# Substitutions in a minibinder against a DUF7344 domain-containing protein

The target was a DUF7344 domain-containing protein from Natrialbaceae.

Target sequence: MTTKPVDATPTETELSLPSNLIFELLLDDQRRYALYYLSRNVEAVSLEVLIDRIADREGVDNDGIDCIAIEFHHNHLRKLIDSDVLQYDSDAETVERRTAARSLDPYLELAYADEP

Starting binder sequence: SNYDPEEDKQFYVLLKLIFQAIQTTIKYKRTGDKKLLKIIAKLMPKIRRYYKKYGRPGDKELIVLLKLLKRALAN

Co-folded model of the target and the binder:
Amino acid sequence: MTTKPVDATPTETELSLPSNLIFELLLDDQRRYALYYLSRNVEAVSLEVLIDRIADREGVDNDGIDCIAIEFHHNHLRKLIDSDVLQYDSDAETVERRTAARSLDPYLELAYADEP
Amino acid sequence: SNYDPEEDKQFYVLLKLIFQAIQTTIKYKRTGDKKLLKIIAKLMPKIRRYYKKYGRPGDKELIVLLKLLKRALAN
């Protein structure tokens, strides 16, 4: 028992997120890519950097970046925090993926299999 | 344009069926459980019927889910 960290408990189904939540989180392009980007980064990431990465993928100008930032901060960030997949440090303005978000990894790998 | 709440509900059901097929396929590939193949086989005709009746080919969410399903089945 003494060497059994939290990670060792999950069953074969493994998913710590409800199926409906996984479904909802994956539907939006920006939210899905944010989760993918964070899955490749083990450390906290600046929210501004994450938004810039999303904007780069969409090829938008500065007005588009502002629109993405507003939508992400006021909609997607709240949803990701409430879903227990992401934590936000408002003082540092950084985001970091929580352990439960690992349930998304098989879907994210499919979604971005062709990404360089 | 023609708003129909029942049609929107059924379109959402189509999205959920596709997601269920994706999820079941991922689980099958991880476990090798042949019973999951039977579940996938039952889902596919239902997805085709719902798509024929309620599908919205240009819908962004439908496009991404169908792409994921195709990728999951191909691997």

All structures and binding effects described here were computed, and none was measured.

## 1. p.Leu68Asp

The substitution p.Leu68Asp, in binder helix 3, gave a much poorer predicted binder than the starting sequence. Leu68 had rested against target Leu110 and Ala111, whereas the variant could not be placed reliably on the target. Burying a carboxylate against these nonpolar residues was probably costly. The starting design remained the parent sequence.

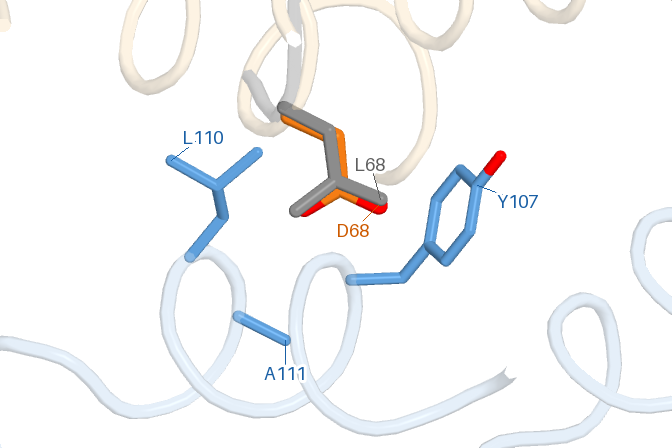
The p.Leu68Asp variant overlaid on the parent pose, with the old side chain gray, the new one orange and target Tyr107, Leu110 and Ala111 blue. In every panel, a dashed line is a polar contact in that particular model; the text follows the consensus of the predictions, so the two can differ.

## 2. p.Tyr12Trp and p.Ala72Leu

Combining p.Tyr12Trp in helix 1 with p.Ala72Leu in helix 3 produced a poorer predicted binder. Trp12 kept the tyrosine's contact with target Phe23 and also reached Leu27, while Leu72 pressed against target Leu110, which alanine had only grazed. However, binder Gln23 and Ile26 lost their packing against target Tyr107 and Leu110, respectively. The added bulk may have displaced helix 1, and neither substitution was kept.

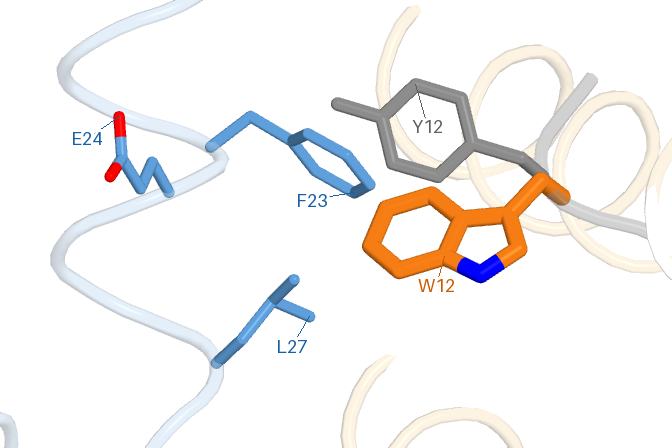
The p.Tyr12Trp substitution beside target Phe23, Glu24 and Leu27.

## 3. p.Gln23Tyr

The helix 1 variant p.Gln23Tyr was a better predicted binder and became the parent sequence. Gln23 had hydrogen-bonded to target Ser19 and Tyr107 and lain against the latter, whereas Tyr23 simply rested on Ser19. These contacts did not explain the gain, although they suggested that the glutamine's hydrogen bonds were dispensable.

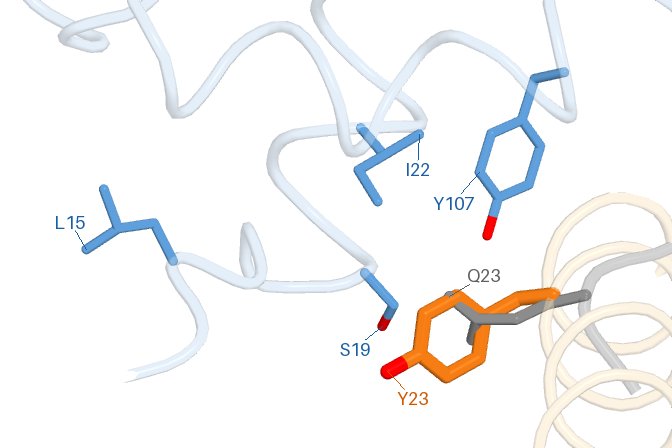
The p.Gln23Tyr substitution with target Leu15, Ser19, Ile22 and Tyr107.

## 4. p.Tyr23Leu and p.Arg71Asn

Together, p.Tyr23Leu and p.Arg71Asn made a much poorer predicted binder, with no dependable binding arrangement, and were discarded. In the parent sequence, Tyr23 contacted target Ser19. Arg71, in helix 3, lay against target Leu110, hydrogen-bonded to its backbone and formed a salt bridge with target Asp114. A short, neutral asparagine was unlikely to replace these interactions, but the two substitutions were not tested separately.

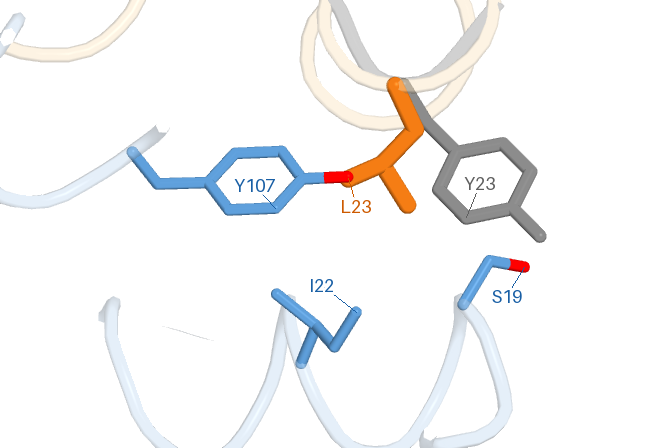
The p.Tyr23Leu substitution overlaid on the parent pose near target Ser19, Ile22 and Tyr107.

## 5. p.Arg30Lys

With p.Arg30Lys in helix 1, the variant was a comparable predicted binder, and the parent sequence was retained. The exchange preserved the positive charge, and neither side chain made lasting contact with the target.

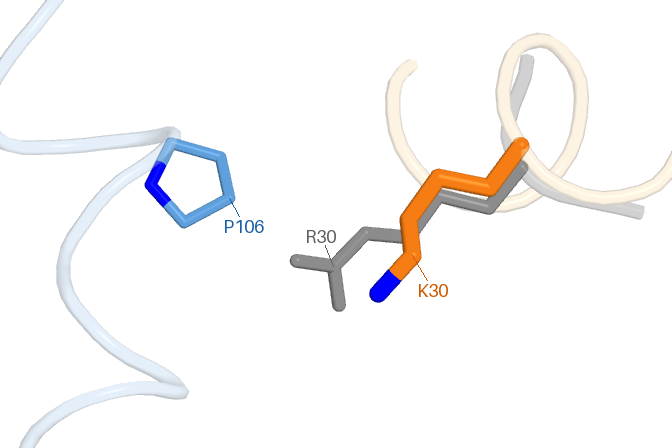
The p.Arg30Lys substitution with target Pro106.

## 6. p.Val64Glu

Introducing p.Val64Glu into helix 3 yielded a much poorer predicted binder, which was set aside. Val64 had packed against target Arg32, but glutamate did not pair with that arginine and only brushed target Ala111. Binder Lys67 lost its hydrogen bond to the Ala111 backbone, although binder Tyr23 gained contact with target Tyr107. The site appeared to favor compact nonpolar packing over a nominally complementary charge.

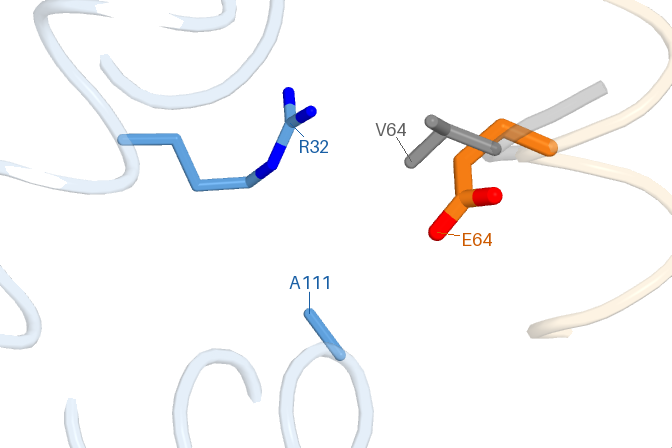
The p.Val64Glu substitution with target Arg32 and Ala111.

## 7. p.Tyr12Ile

The p.Tyr12Ile variant was a poorer predicted binder and was not carried forward. Tyr12 had leaned on target Phe23, whereas Ile12 made no persistent contact. The shorter, branched side chain probably lacked the reach of the aromatic ring.

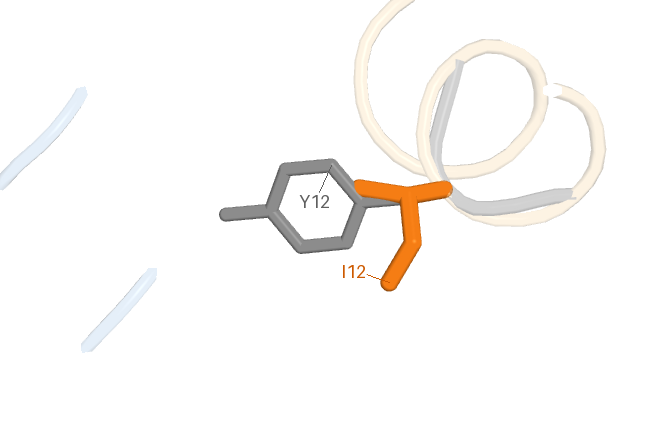
The p.Tyr12Ile substitution, with the parent binder overlaid on the new pose and no target residue close enough to draw.

## 8. p.Leu68Pro

A much poorer predicted binder resulted from p.Leu68Pro, so leucine was retained. Proline still touched target Leu110 and Ala111, and binder Tyr23 and Arg71 gained contacts with target Tyr107 and Ala113, respectively. Binder Lys67 exchanged its hydrogen bond to the Ala111 backbone for a salt bridge with target Asp114. The contacts alone did not account for so large a decline. Proline, which lacks a backbone amide hydrogen, may have destabilized helix 3.

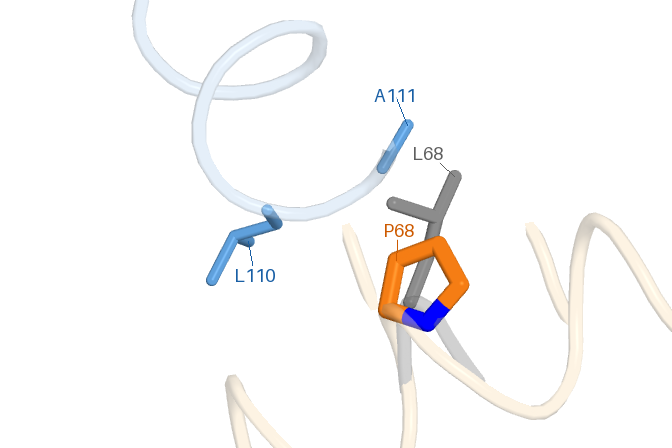
The p.Leu68Pro substitution near target Leu110 and Ala111, with the parent binder overlaid on the new pose.

## 9. p.Lys16His and p.Leu68His

The variant carrying p.Lys16His in helix 1 and p.Leu68His was a much poorer predicted binder and was dropped. Lys16 had lain along target Phe23, and Leu68 against target Leu110 and Ala111, but no reliable complex emerged with the histidines. A polar imidazole may have suited either nonpolar site badly.

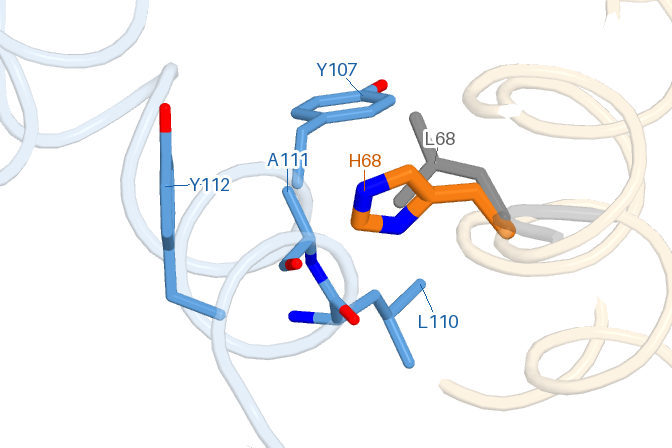
The p.Leu68His substitution overlaid on the parent pose beside target Tyr107, Leu110, Ala111 and Tyr112.

## 10. p.Pro5Glu

Near the start of helix 1, p.Pro5Glu left predicted binding essentially unchanged and was not adopted. Neither proline nor glutamate engaged the target consistently, as expected for a position outside the interface.

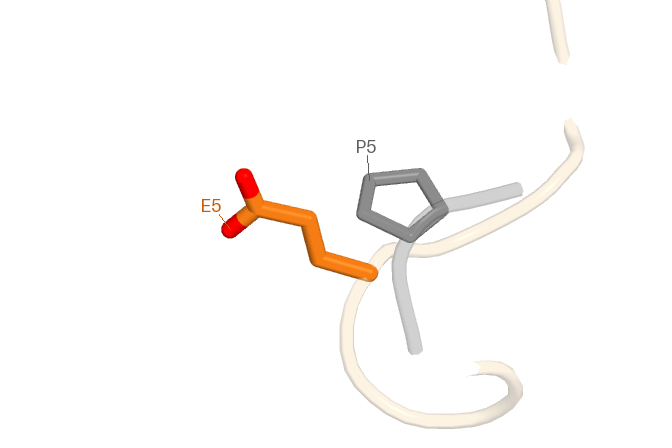
The p.Pro5Glu substitution, with no target residue close enough to draw.

## 11. p.Leu15Arg and p.Arg71Glu

Pairing p.Leu15Arg in helix 1 with p.Arg71Glu gave a much poorer predicted binder, whose position on the target was uncertain. The first substitution put a charge where leucine had met target Phe23. The second reversed the charge that had paired with target Asp114 and removed the side chain bonded to the target Leu110 backbone. Either could have caused the decline, and neither was kept.

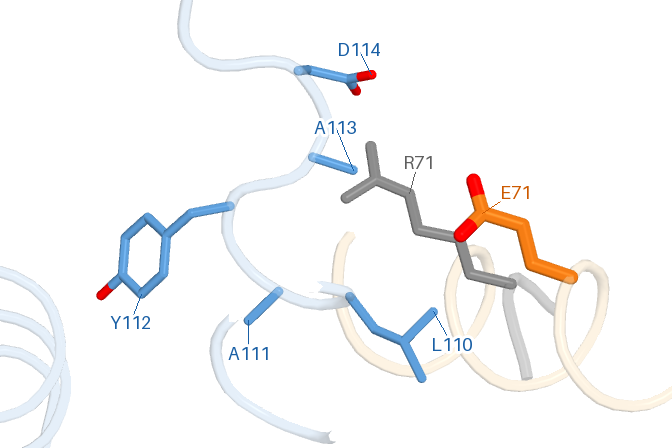
The p.Arg71Glu substitution with target residues Leu110 through Asp114.

## 12. p.Phe19Leu and p.Ile22Trp

The helix 1 substitutions p.Phe19Leu and p.Ile22Trp produced a much poorer predicted binder and were rejected. Binder Phe19 had spanned target Ser19, Ile22, Phe23 and Tyr107, and binder Ile22 had also met Tyr107. The variant had no well-defined binding mode. Leucine may have underfilled this central site, or tryptophan may have crowded it.

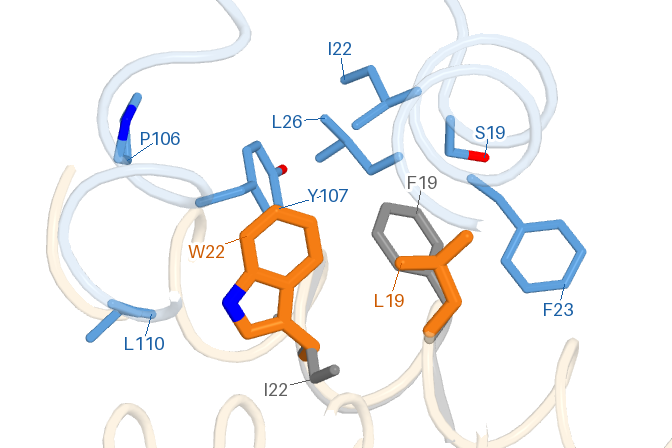
The p.Phe19Leu and p.Ile22Trp substitutions overlaid on the parent pose, among target residues including Ser19, Ile22, Phe23 and Tyr107.

## 13. p.Glu61Arg

In helix 3, p.Glu61Arg gave a better predicted binder, which became the parent sequence and retained Tyr23. Arg61 lay against target Leu27, as glutamate had, and binder Lys67 gained packing against target Ala111. A positive charge may have better suited this acidic target, whose Glu24 and Asp29 flank Leu27 in sequence, although no new salt bridge appeared.

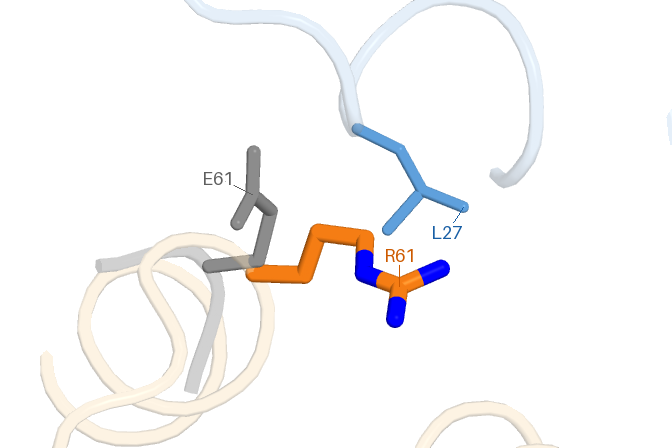
The p.Glu61Arg substitution beside target Leu27.

## 14. p.Arg61Ile and p.Leu68Phe

With p.Arg61Ile and p.Leu68Phe, the variant was a much poorer predicted binder and was not retained. Ile61 only skimmed target Leu27, while Phe68 kept target Ala111 but traded Leu110 for Arg32. Binder Val64 and Leu65 lost their respective contacts with target Arg32 and Leu27, and binder Lys67 lost its hydrogen bond to Ala111. This pattern suggested that helix 3 had shifted because of the bulkier ring, the shorter residue at 61, or both.

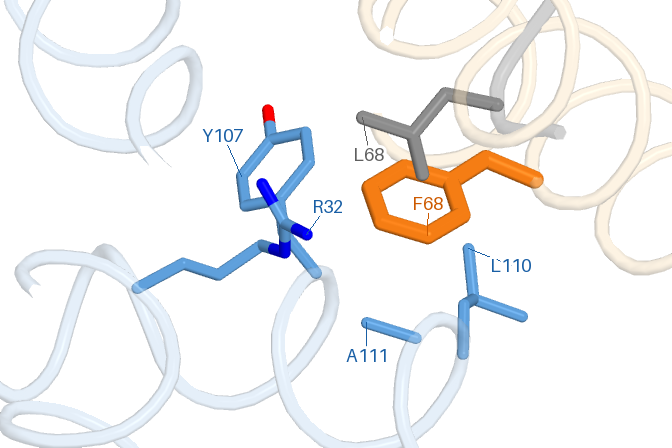
The p.Leu68Phe substitution with target Arg32, Tyr107, Leu110 and Ala111.

## 15. p.Arg30Lys

In the parent sequence containing Arg61, p.Arg30Lys gave neither a better nor a poorer predicted binder, and arginine stayed. Arg30 had no stable target contact, and Lys30 made only a glancing one with target Pro106, apparently too slight to matter.

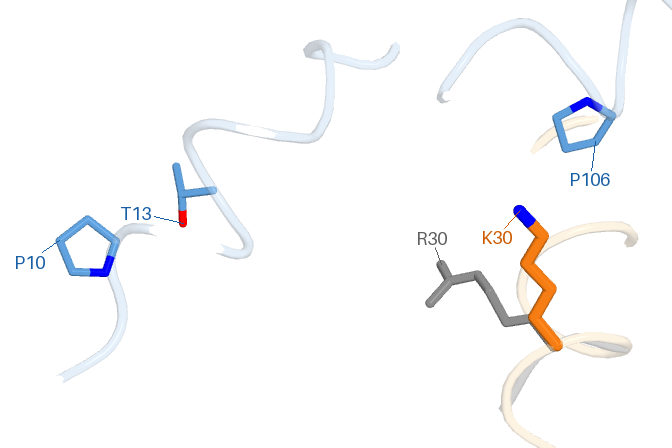
The p.Arg30Lys substitution with target Pro10, Thr13 and Pro106.

## 16. p.Leu65Lys

The helix 3 substitution p.Leu65Lys made a much poorer predicted binder and was discarded. Leu65 had contacted target Leu27, whereas lysine lay against target Phe23. Binder Lys67 also lost both its packing and its hydrogen bond with target Ala111. A charged group on this hydrophobic patch probably disturbed the seating of the helix.

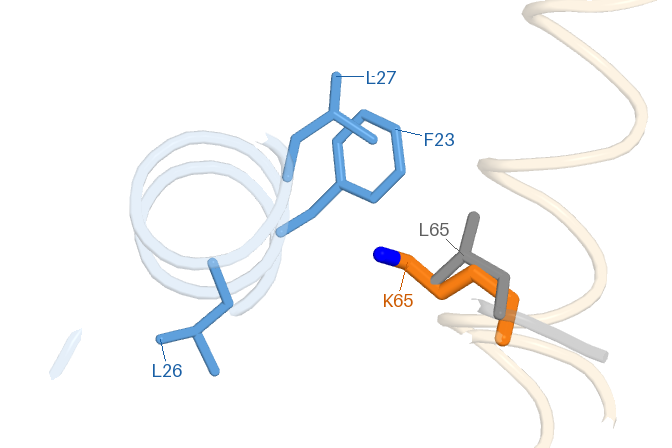
The p.Leu65Lys substitution with target Phe23, Leu26 and Leu27.

## 17. p.Lys27Glu

Reversing a helix 1 charge through p.Lys27Glu yielded a similar predicted binder, leaving the parent sequence in place. Neither residue maintained contact with the target, which probably explained the tolerance.

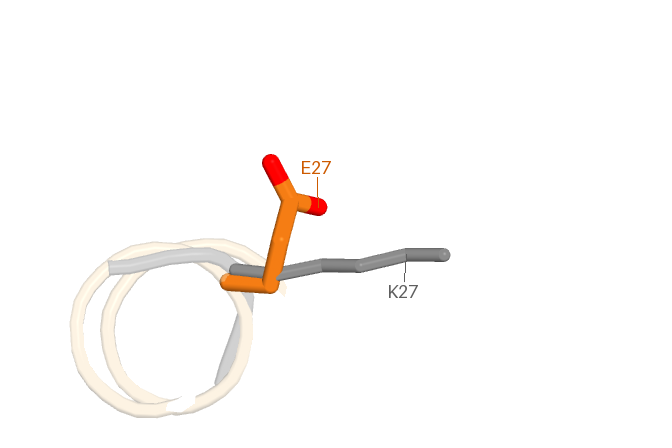
The p.Lys27Glu substitution, with no target residue near enough to show.

## 18. p.Tyr23Glu and p.Leu68Met

The combination of p.Tyr23Glu and p.Leu68Met was a better predicted binder and became the parent sequence. Where Tyr23 had only rested on target Ser19, Glu23 hydrogen-bonded to it and lay against target Tyr107. Met68 preserved the contacts with target Leu110 and Ala111 and also reached Tyr107.

Binder Arg71 and Ala72 gained packing against target Ala113 and Leu110, respectively, while binder Leu65 and Lys67 lost theirs against target Leu27 and Ala111. The new hydrogen bond and the flexible, nonpolar methionine were both plausible contributors, but neither was tested alone.

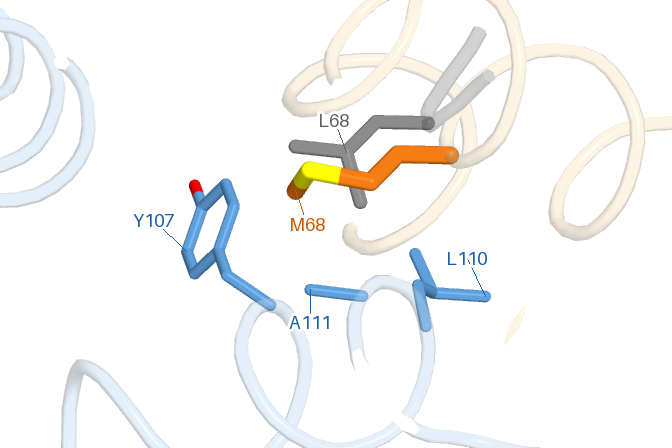
The p.Leu68Met substitution with target Tyr107, Leu110 and Ala111.

## 19. p.Ile22Arg and p.Lys67Arg

Adding p.Ile22Arg in helix 1 and p.Lys67Arg in helix 3 gave a much poorer predicted binder, which had no reliable placement and was not kept. Binder Ile22 had contacted target Tyr107, and Lys67 had hydrogen-bonded to the target Ala111 backbone. Replacing a nonpolar residue with a charged one at 22 was the more drastic change, but an effect of Arg67 could not be excluded.

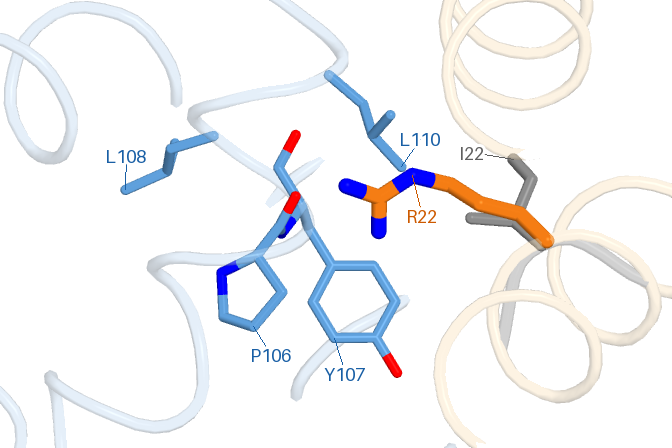
The p.Ile22Arg substitution overlaid on the parent pose near target Pro106, Tyr107, Leu108 and Leu110.

## Final design and target preferences

Variant 18 was the best overall and a much better predicted binder than the start, from which it differed by p.Gln23Glu, p.Glu61Arg and p.Leu68Met.

Final binder sequence: SNYDPEEDKQFYVLLKLIFQAIETTIKYKRTGDKKLLKIIAKLMPKIRRYYKKYGRPGDKRLIVLLKMLKRALAN

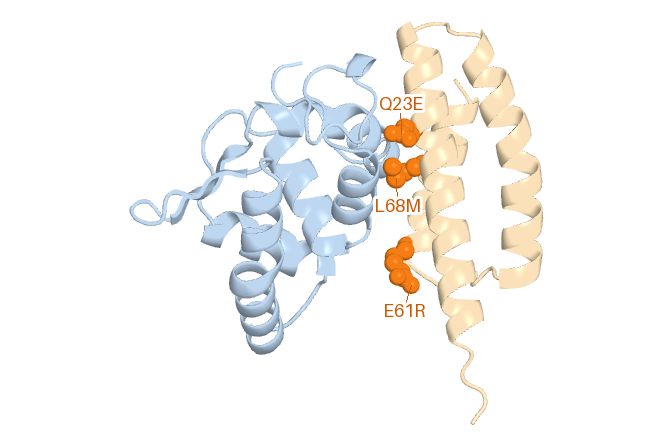
The final complex, with the target pale blue, the binder pale orange and side chains that differ from the start as orange spheres.

The predictions favored a largely nonpolar face on binder helices 1 and 3. On helix 1, aromatic Phe19 bridged target Phe23 and Tyr107. Binder Tyr12, Leu15 and Lys16 also met Phe23, with tyrosine preferred to isoleucine at 12. Aliphatic binder residues Ile22 and Ile26 covered Tyr107, and Ile26 extended to target Pro106 and Leu110. Binder position 23 accommodated either tyrosine or a hydrogen-bonding glutamate beside target Ser19.

On helix 3, the predictions favored arginine over glutamate at 61, a compact nonpolar valine at 64, leucine over lysine at 65, and leucine or methionine at 68 against target Leu110 and Ala111. A small Ala72 sufficed beside Leu110. The long, basic binder residues Lys67 and Arg71 hydrogen-bonded to the target backbone, and Arg71 paired with target Asp114.

The clearest substitutions to avoid were glutamate at 64, lysine at 65, and aspartate or proline at 68, each of which sharply reduced predicted binding on its own. Replacing binder Leu15, Lys16, Phe19, Ile22, Lys67 or Arg71, or placing histidine or phenylalanine at 68, was also disfavored, although only in paired substitutions. The changes tried at positions 5, 27 and 30 had little predicted effect.